# Fitting an antibody to alcohol dehydrogenase, substitution by substitution

The target, an alcohol dehydrogenase sequence that may represent a single domain: MLGRLCSKVACAREAVTTLTYDYGDQMAVVGPLGAGNDPHAHDLCAIHTGRLSVPKGWVVVRHETLRA

The starting binder, an antibody Fv with heavy and light chains: VH: EVQLVQSGRGLVRPGGSLRLSCAASGFDFRVASMSWVRQGPGMGLEWVSTIIGLVDLEYYVDSVKGRFTISRDNSKDTLFLHMTSLRAEDTAVYYCAKPLVIKGGPGGFDSWGQGTLVTVSS VL: DIVMTQSPSTLSASVGDRVTITCRASQSISSYLAWYQQKPGKAPKLLMYKASNLHTGVPSRFSGSGSGTEFTLTISSLQTDDFATYYCQKEDPKSPTFGPGTKVEIK

The site combines strands, carrying the target's Leu19, Tyr21, His42 and Leu44, with loops carrying Ser7 to Val9, Tyr23, Pro39, His40, Pro55 and Trp58. The antibody's CDR-H2 loop lies across the strands, CDR-H1 meets Pro55 and Trp58, CDR-H3 meets Tyr23, and the light chain covers Pro39 and His40.

Antibody residues are marked heavy or light and numbered sequentially along each chain; the others belong to the target. Every structure here, and every gain, loss or tie, is a computed estimate rather than a measurement. Each design is built on and compared with the baseline, the best design up to that point.

## Heavy Arg30 to His, Ile52 to Leu and Tyr59 to Met

Heavy Arg30 rests against Pro55, heavy Ile52 against Tyr21 and His42, and heavy Tyr59 both touches and hydrogen-bonds to His42. What happens when all three change?

Prediction: The design scores below the baseline and is dropped. Its modelled placement is too uncertain to read contacts from. Methionine lacks tyrosine's hydroxyl, so losing the bond to His42 is a plausible cost, though any of the substitutions could be responsible.

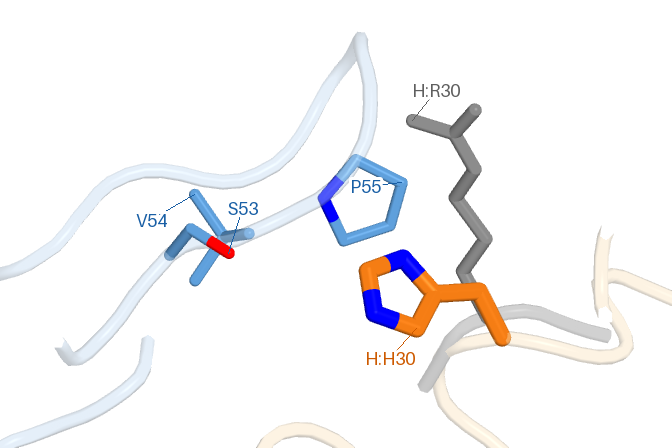
Heavy Arg30 to His near Ser53, Val54 and Pro55, with the old side chain gray, the new one orange and the target's residues blue. Only one of the repeated predictions is pictured each time, with dashes for its possible hydrogen bonds; the text counts only contacts that most of the models share.

## Heavy Val31 to Ile

Heavy Val31 leans on Trp58. Does an extra carbon matter beside that large ring?

Prediction: The substitution is predicted to be tolerated, with no clear gain, so valine stays. Isoleucine makes the same contact, suggesting that either branched hydrophobic side chain serves.

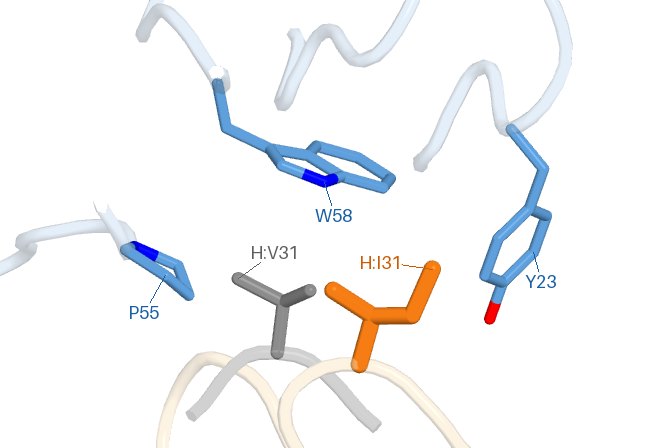
Heavy Val31 to Ile beside Tyr23, Pro55 and Trp58.

## Heavy Lys103 to Glu

Heavy Lys103, in CDR-H3, has no lasting contact with the target. What does reversing its charge do?

Prediction: Computed binding is essentially unchanged, and the baseline stands. Glutamate finds no partner either, which probably explains why the charge matters so little. Heavy Pro106 loses its contact with Tyr23 at no evident cost.

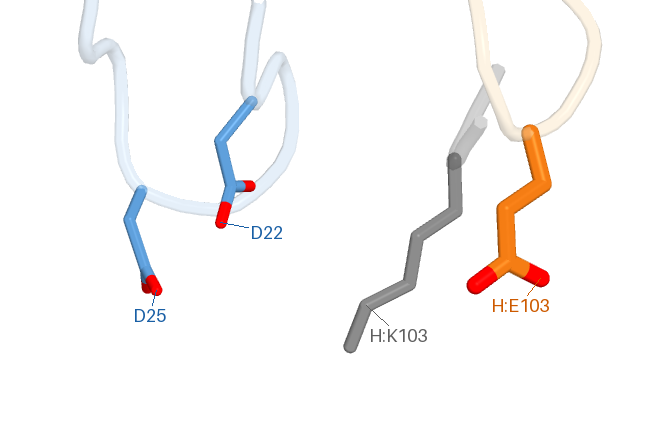
Heavy Lys103 to Glu, with the target's Asp22 and Asp25.

## Heavy Ile102 to Leu

Heavy Ile102 also sits clear of the target. Does moving its branch point make a difference?

Prediction: The design comes out level with the baseline and is not kept. Leucine only grazes Tyr23 and Gly24, apparently too lightly to count.

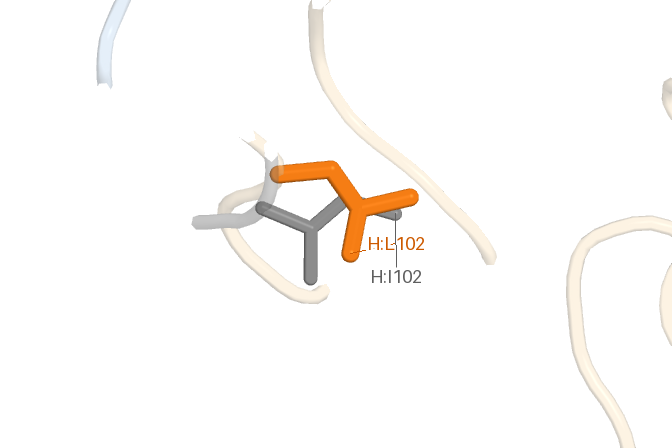
Heavy Ile102 to Leu, with no target residue close enough to be drawn.

## Heavy Ser33 to Val

Heavy Ser33, in CDR-H1, just brushes Tyr23. How does a small hydrophobic side chain fare in place of this polar one?

Prediction: Computed binding goes up sharply, and this becomes the baseline. Valine itself makes only glancing contact with Tyr21 and Tyr23, but its surroundings shift. Heavy Val31 now lies against Tyr23, the backbone of heavy Asp56 hydrogen-bonds to Lys8, and light Lys94 trades packing against Pro39 for a bond to its backbone. Heavy Glu58 lets go of Val9, and heavy Pro106 of Tyr23.

Valine's own contacts hardly explain so large a gain. Its nonpolar, branched shape may help seat the loops around the tyrosines.

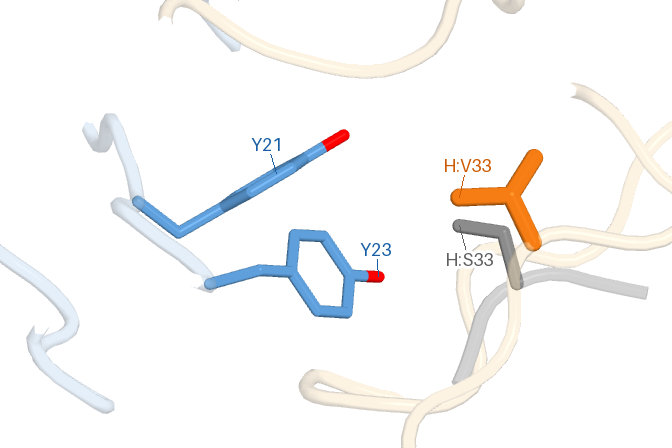
Heavy Ser33 to Val next to Tyr21 and Tyr23.

## Heavy Asp56 to Ser and Leu57 to Gln, light Glu91 to Asp

Heavy Asp56 has its backbone bond to Lys8, heavy Leu57 nestles against Ser7, Lys8 and His42, and light Glu91 skims Pro39 and His40. What follows from shortening both acidic residues and making the leucine polar?

Prediction: The design falls far behind in the prediction and is discarded, with no reliable pose to inspect. Serine removes a negative charge near Lys8, and glutamine puts an amide where a hydrocarbon was packed. Either could hurt, as could the light-chain substitution.

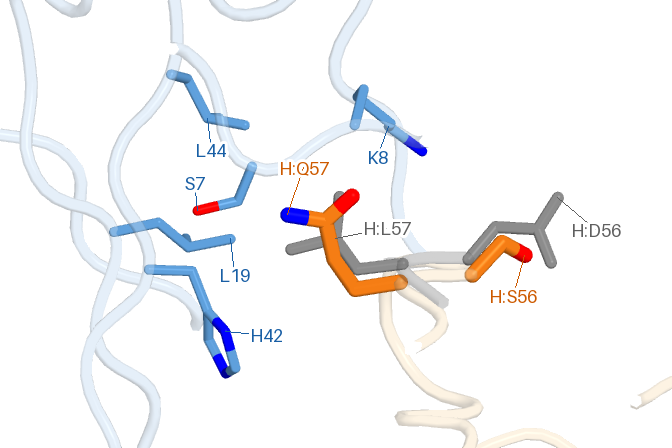
Heavy Leu57 to Gln and Asp56 to Ser among Ser7, Lys8, Leu19, His42 and Leu44.

## Heavy Arg30 to Ser, Val101 to Asn and Pro106 to Arg

In the current baseline, heavy Arg30 hydrogen-bonds to the backbone of Lys56, heavy Val101 touches Tyr23, and heavy Pro106 sits against His40. How does this set of polar replacements do?

Prediction: It scores far below the baseline and is set aside. Heavy Ser30 no longer reaches the target, while heavy Asn101 keeps the Tyr23 contact. Heavy Arg106 touches and hydrogen-bonds to both Tyr23 and His40, the latter through its backbone.

Elsewhere, heavy Leu54 leaves Val54, and light Lys94 reverts from bonding with Pro39 to resting on it. Those losses, or the cost of confining a long charged side chain, may outweigh the new bonds.

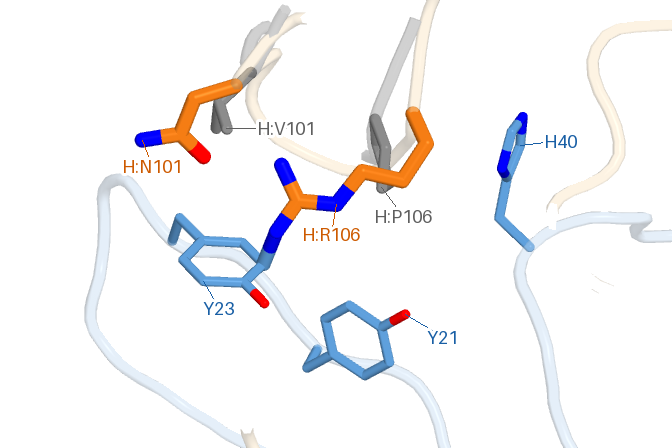
Heavy Pro106 to Arg and Val101 to Asn near Tyr21, Tyr23 and His40.

## Heavy Val31 to Phe and Ile52 to Leu, light Tyr32 to Val

Heavy Val31 now contacts Tyr23, Pro55 and Trp58, and its backbone bonds to Tyr23. Heavy Ile52 meets Tyr21 and His42, and light Tyr32 covers Pro39 and His40. What if these side chains are reshaped together?

Prediction: The combination is predicted to be very damaging, and the baseline holds. The model cannot settle on a binding position, so explanations are tentative. Phenylalanine may crowd a space that accepts valine or isoleucine, while light Val32 may be too short to replace a ring.

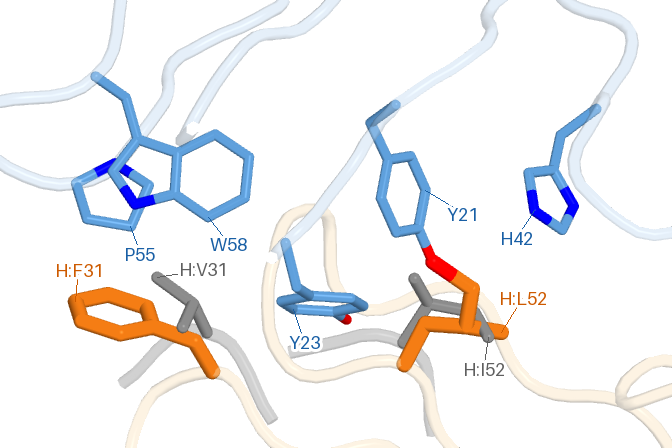
Heavy Val31 to Phe and Ile52 to Leu with Tyr21, Tyr23, His42, Pro55 and Trp58.

## Heavy Ile52 to Tyr and Val55 to Pro, light Asp92 to Ser

Alongside heavy Ile52 at Tyr21 and His42, heavy Val55 fits against Leu19 and Leu52. Light Asp92 touches Pro39. What comes of two rings in CDR-H2 and a smaller light-chain residue?

Prediction: Computed binding goes down steeply, and none of these is retained. Heavy Tyr52 keeps its partners, but heavy Pro55 loses Leu19 and light Ser92 scarcely reaches Pro39. The backbone of heavy Leu54 gains a bond to Tyr21, yet heavy Val31 loses Tyr23 and Pro55. A bulkier, stiffer CDR-H2 may be disturbing the neighbouring loop's fit.

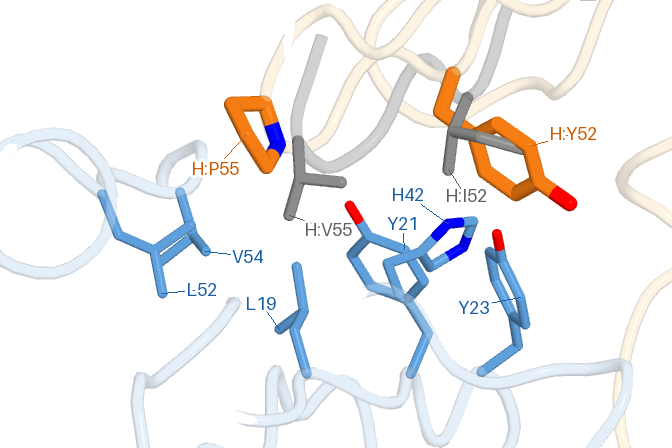
Heavy Val55 to Pro and Ile52 to Tyr near Leu19, Tyr21, Tyr23, His42, Leu52 and Val54.

## Heavy Lys103 to Gly, Gly105 to Leu and Pro106 to Thr

Heavy Lys103 still has no partner, heavy Gly105 lightly touches His40, and heavy Pro106 rests against that same histidine. How does the target respond to a reworked CDR-H3?

Prediction: The design comes out ahead in the prediction and is the new baseline. Heavy Gly103 forms a backbone-to-backbone hydrogen bond with Tyr23, heavy Leu105 lies against His40, and the backbone of heavy Thr106 bonds to His40. Further away, heavy Asp56 gains a salt bridge with Lys8, heavy Leu54 reaches Tyr23, and light Lys94 regains its packing with Pro39.

Moving a glycine and removing a proline probably let the backbone approach more closely, though the credit belongs to the set.

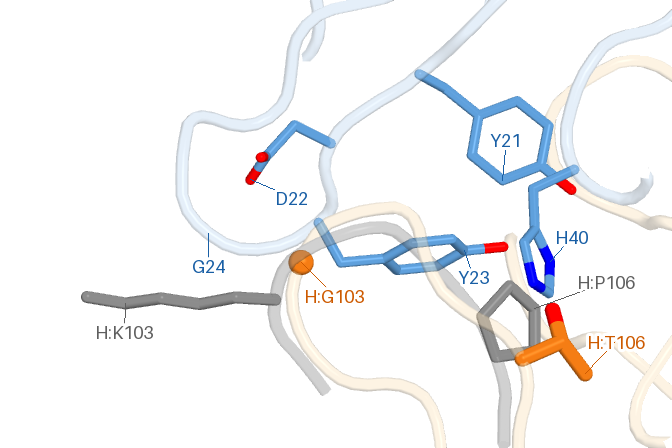
Heavy Pro106 to Thr and Lys103 to Gly beside Tyr21, Asp22, Tyr23, Gly24 and His40.

## Heavy Gly104 to Ser

Heavy Gly104 hovers at the edge of contact with Tyr21, Asp22, Tyr23 and His40. What does a small side chain do here?

Prediction: The two designs score about the same, so glycine remains. Serine brushes Tyr21, Asp22 and His40, and seems to fit without adding a firm interaction.

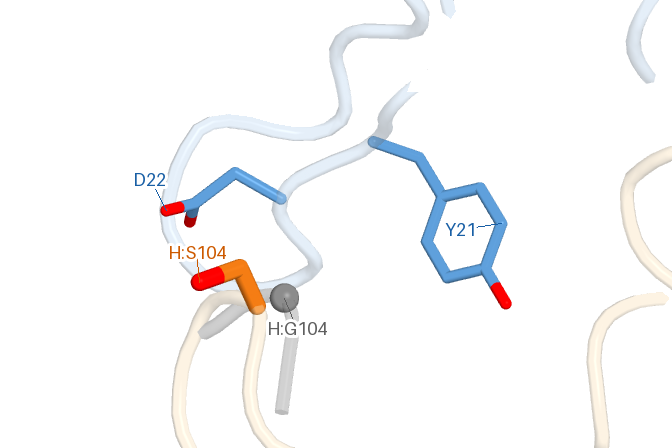
Heavy Gly104 to Ser near Tyr21 and Asp22.

## Heavy Asp28 to Asn, Val31 to Ile and Val33 to Thr

Heavy Asp28 makes no regular target contact, heavy Val31 engages Tyr23, Pro55 and Trp58, and heavy Val33 grazes Tyr23. Do three swaps of similar shape matter?

Prediction: This design scores well below the baseline, a large drop, and is not carried forward. Heavy Asn28 stays out of contact, heavy Ile31 loses Pro55, and heavy Thr33 hydrogen-bonds to Tyr23. Heavy Gly103 loses its own bond to that tyrosine, while heavy Leu54 shifts from Val54 to Pro55 and light Pro93 picks up His40.

Threonine is a reasonable suspect, since it restores a hydroxyl where valine outperformed serine, but it is not tested alone.

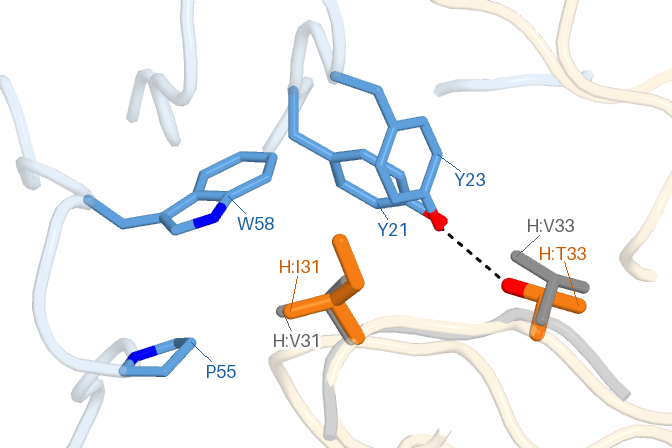
Heavy Val31 to Ile and Val33 to Thr with Tyr21, Tyr23, Pro55 and Trp58.

## Heavy Val31 to Ile on the current baseline

Heavy Val31 touches Tyr23, Pro55 and Trp58, with a backbone bond to Tyr23. What does isoleucine do by itself in this setting?

Prediction: Computed binding holds steady, and valine stays. Isoleucine keeps Tyr23 and Pro55 but gives up Trp58, and heavy Leu54 again moves from Val54 to Pro55. The previous drop therefore probably involves heavy Thr33, heavy Asn28 or the combination.

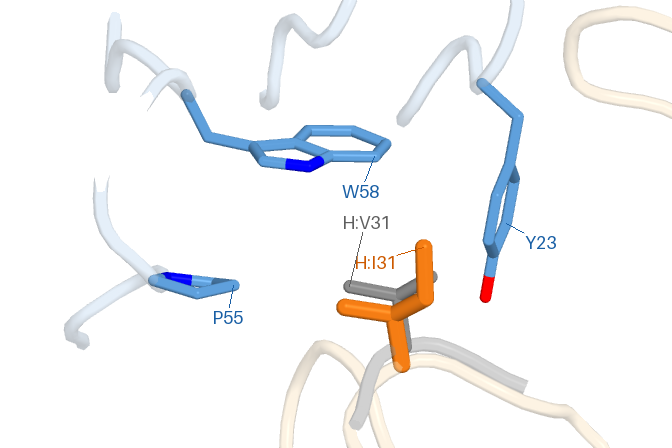
Heavy Val31 to Ile alongside Tyr23, Pro55 and Trp58.

## Heavy Gly53 to Leu, Val101 to Gln and Gly104 to Ser

Heavy Gly53 is out of contact, heavy Val101 leans on Tyr23, and heavy Gly104 skims Tyr21, Asp22, Tyr23 and His40. What happens when all three grow?

Prediction: The set is predicted to be advantageous and takes over as the baseline. Heavy Leu53 stays off the target, heavy Gln101 keeps Tyr23, and heavy Ser104 remains marginal. Heavy Glu58 regains Val9, while heavy Leu105 slips off His40 and light Lys94 loses its packing with Pro39.

These contacts do not explain the gain. Serine alone was neutral, which points toward the other substitutions, perhaps through steadier loop shapes.

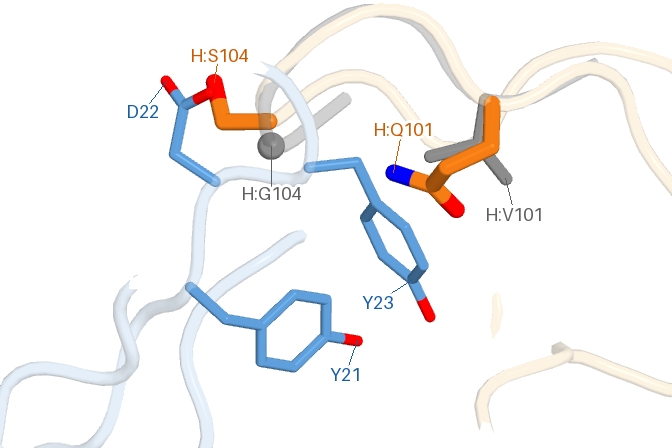
Heavy Gly104 to Ser and Val101 to Gln near Tyr21, Asp22 and Tyr23.

## Heavy Ile52 to Val, Gly103 to Asn and Ser104 to Glu

Heavy Ile52 touches Tyr21, heavy Gly103 bonds to Tyr23's backbone, and heavy Ser104 brushes Tyr21, Asp22 and His40. How does trimming the first and enlarging the others turn out?

Prediction: Computed binding goes down, leaving the baseline in place. Heavy Val52 keeps Tyr21, but heavy Asn103 loses the backbone bond and heavy Glu104 drifts out of contact, possibly repelled by Asp22. Heavy Leu54, heavy Glu58 and light Tyr32 lose Tyr23, Val9 and His40, respectively. Gains elsewhere, including heavy Arg30 bonding to Lys56's backbone, apparently do not compensate.

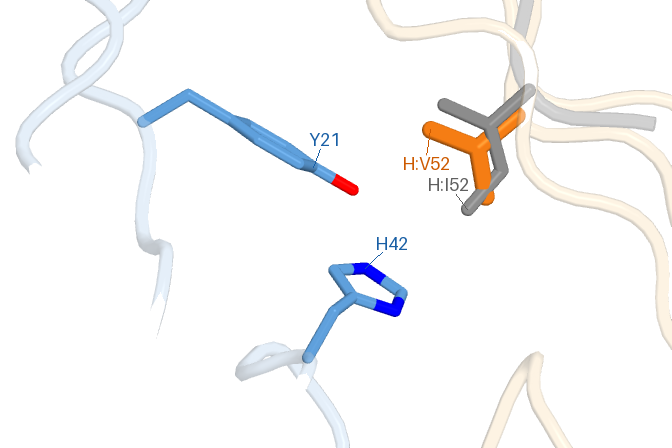
Heavy Ile52 to Val beside Tyr21 and His42.

## The best design

The best design overall carries heavy Val33, Leu53, Gln101, Gly103, Ser104, Leu105 and Thr106, with the light chain unchanged. It scores far above the start, and its interface is modelled with confidence.

Its sequence: VH: EVQLVQSGRGLVRPGGSLRLSCAASGFDFRVAVMSWVRQGPGMGLEWVSTIILLVDLEYYVDSVKGRFTISRDNSKDTLFLHMTSLRAEDTAVYYCAKPLQIGSLTGGFDSWGQGTLVTVSS VL: DIVMTQSPSTLSASVGDRVTITCRASQSISSYLAWYQQKPGKAPKLLMYKASNLHTGVPSRFSGSGSGTEFTLTISSLQTDDFATYYCQKEDPKSPTFGPGTKVEIK

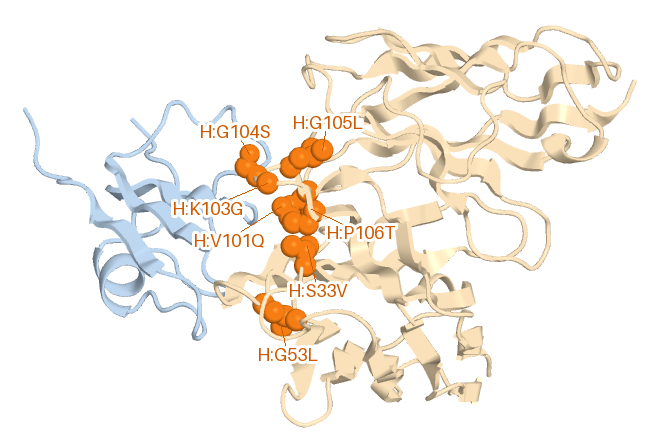
The whole final complex, with the target pale blue, the binder pale orange and side chains that differ from the start as orange spheres.

## What this target wants from a binder

The predictions favor compact hydrophobic side chains around Tyr21, Tyr23, Pro55 and Trp58: valine at heavy 33, the clearest single gain, and valine or isoleucine at heavy 31.

CDR-H2 carries much of the modelled interface. Heavy Ile52, Leu54, Val55 and Leu57 supply nonpolar packing, heavy Asp56 pairs with Lys8, and heavy Tyr59 hydrogen-bonds to Ser7 and His42. In CDR-H3, the predictions favor backbone bonds from heavy Gly103 to Tyr23 and from heavy Thr106 to His40. Light Tyr32, Asp92 and Pro93 cover Pro39 and His40, while light Lys94 bonds to the backbone of Asp38, Pro39 and Ala41.

The features to avoid come from combined substitutions, so they are less certain. Designs score lower when they include a ring at heavy 31, any tested replacement for heavy Ile52, proline at heavy 55, a polar residue at heavy 33 or 57, glutamate at heavy 104, or arginine at heavy 106. An added hydrogen bond does not guarantee a predicted gain; the favored designs appear to add theirs while keeping the fit around the target's tyrosines.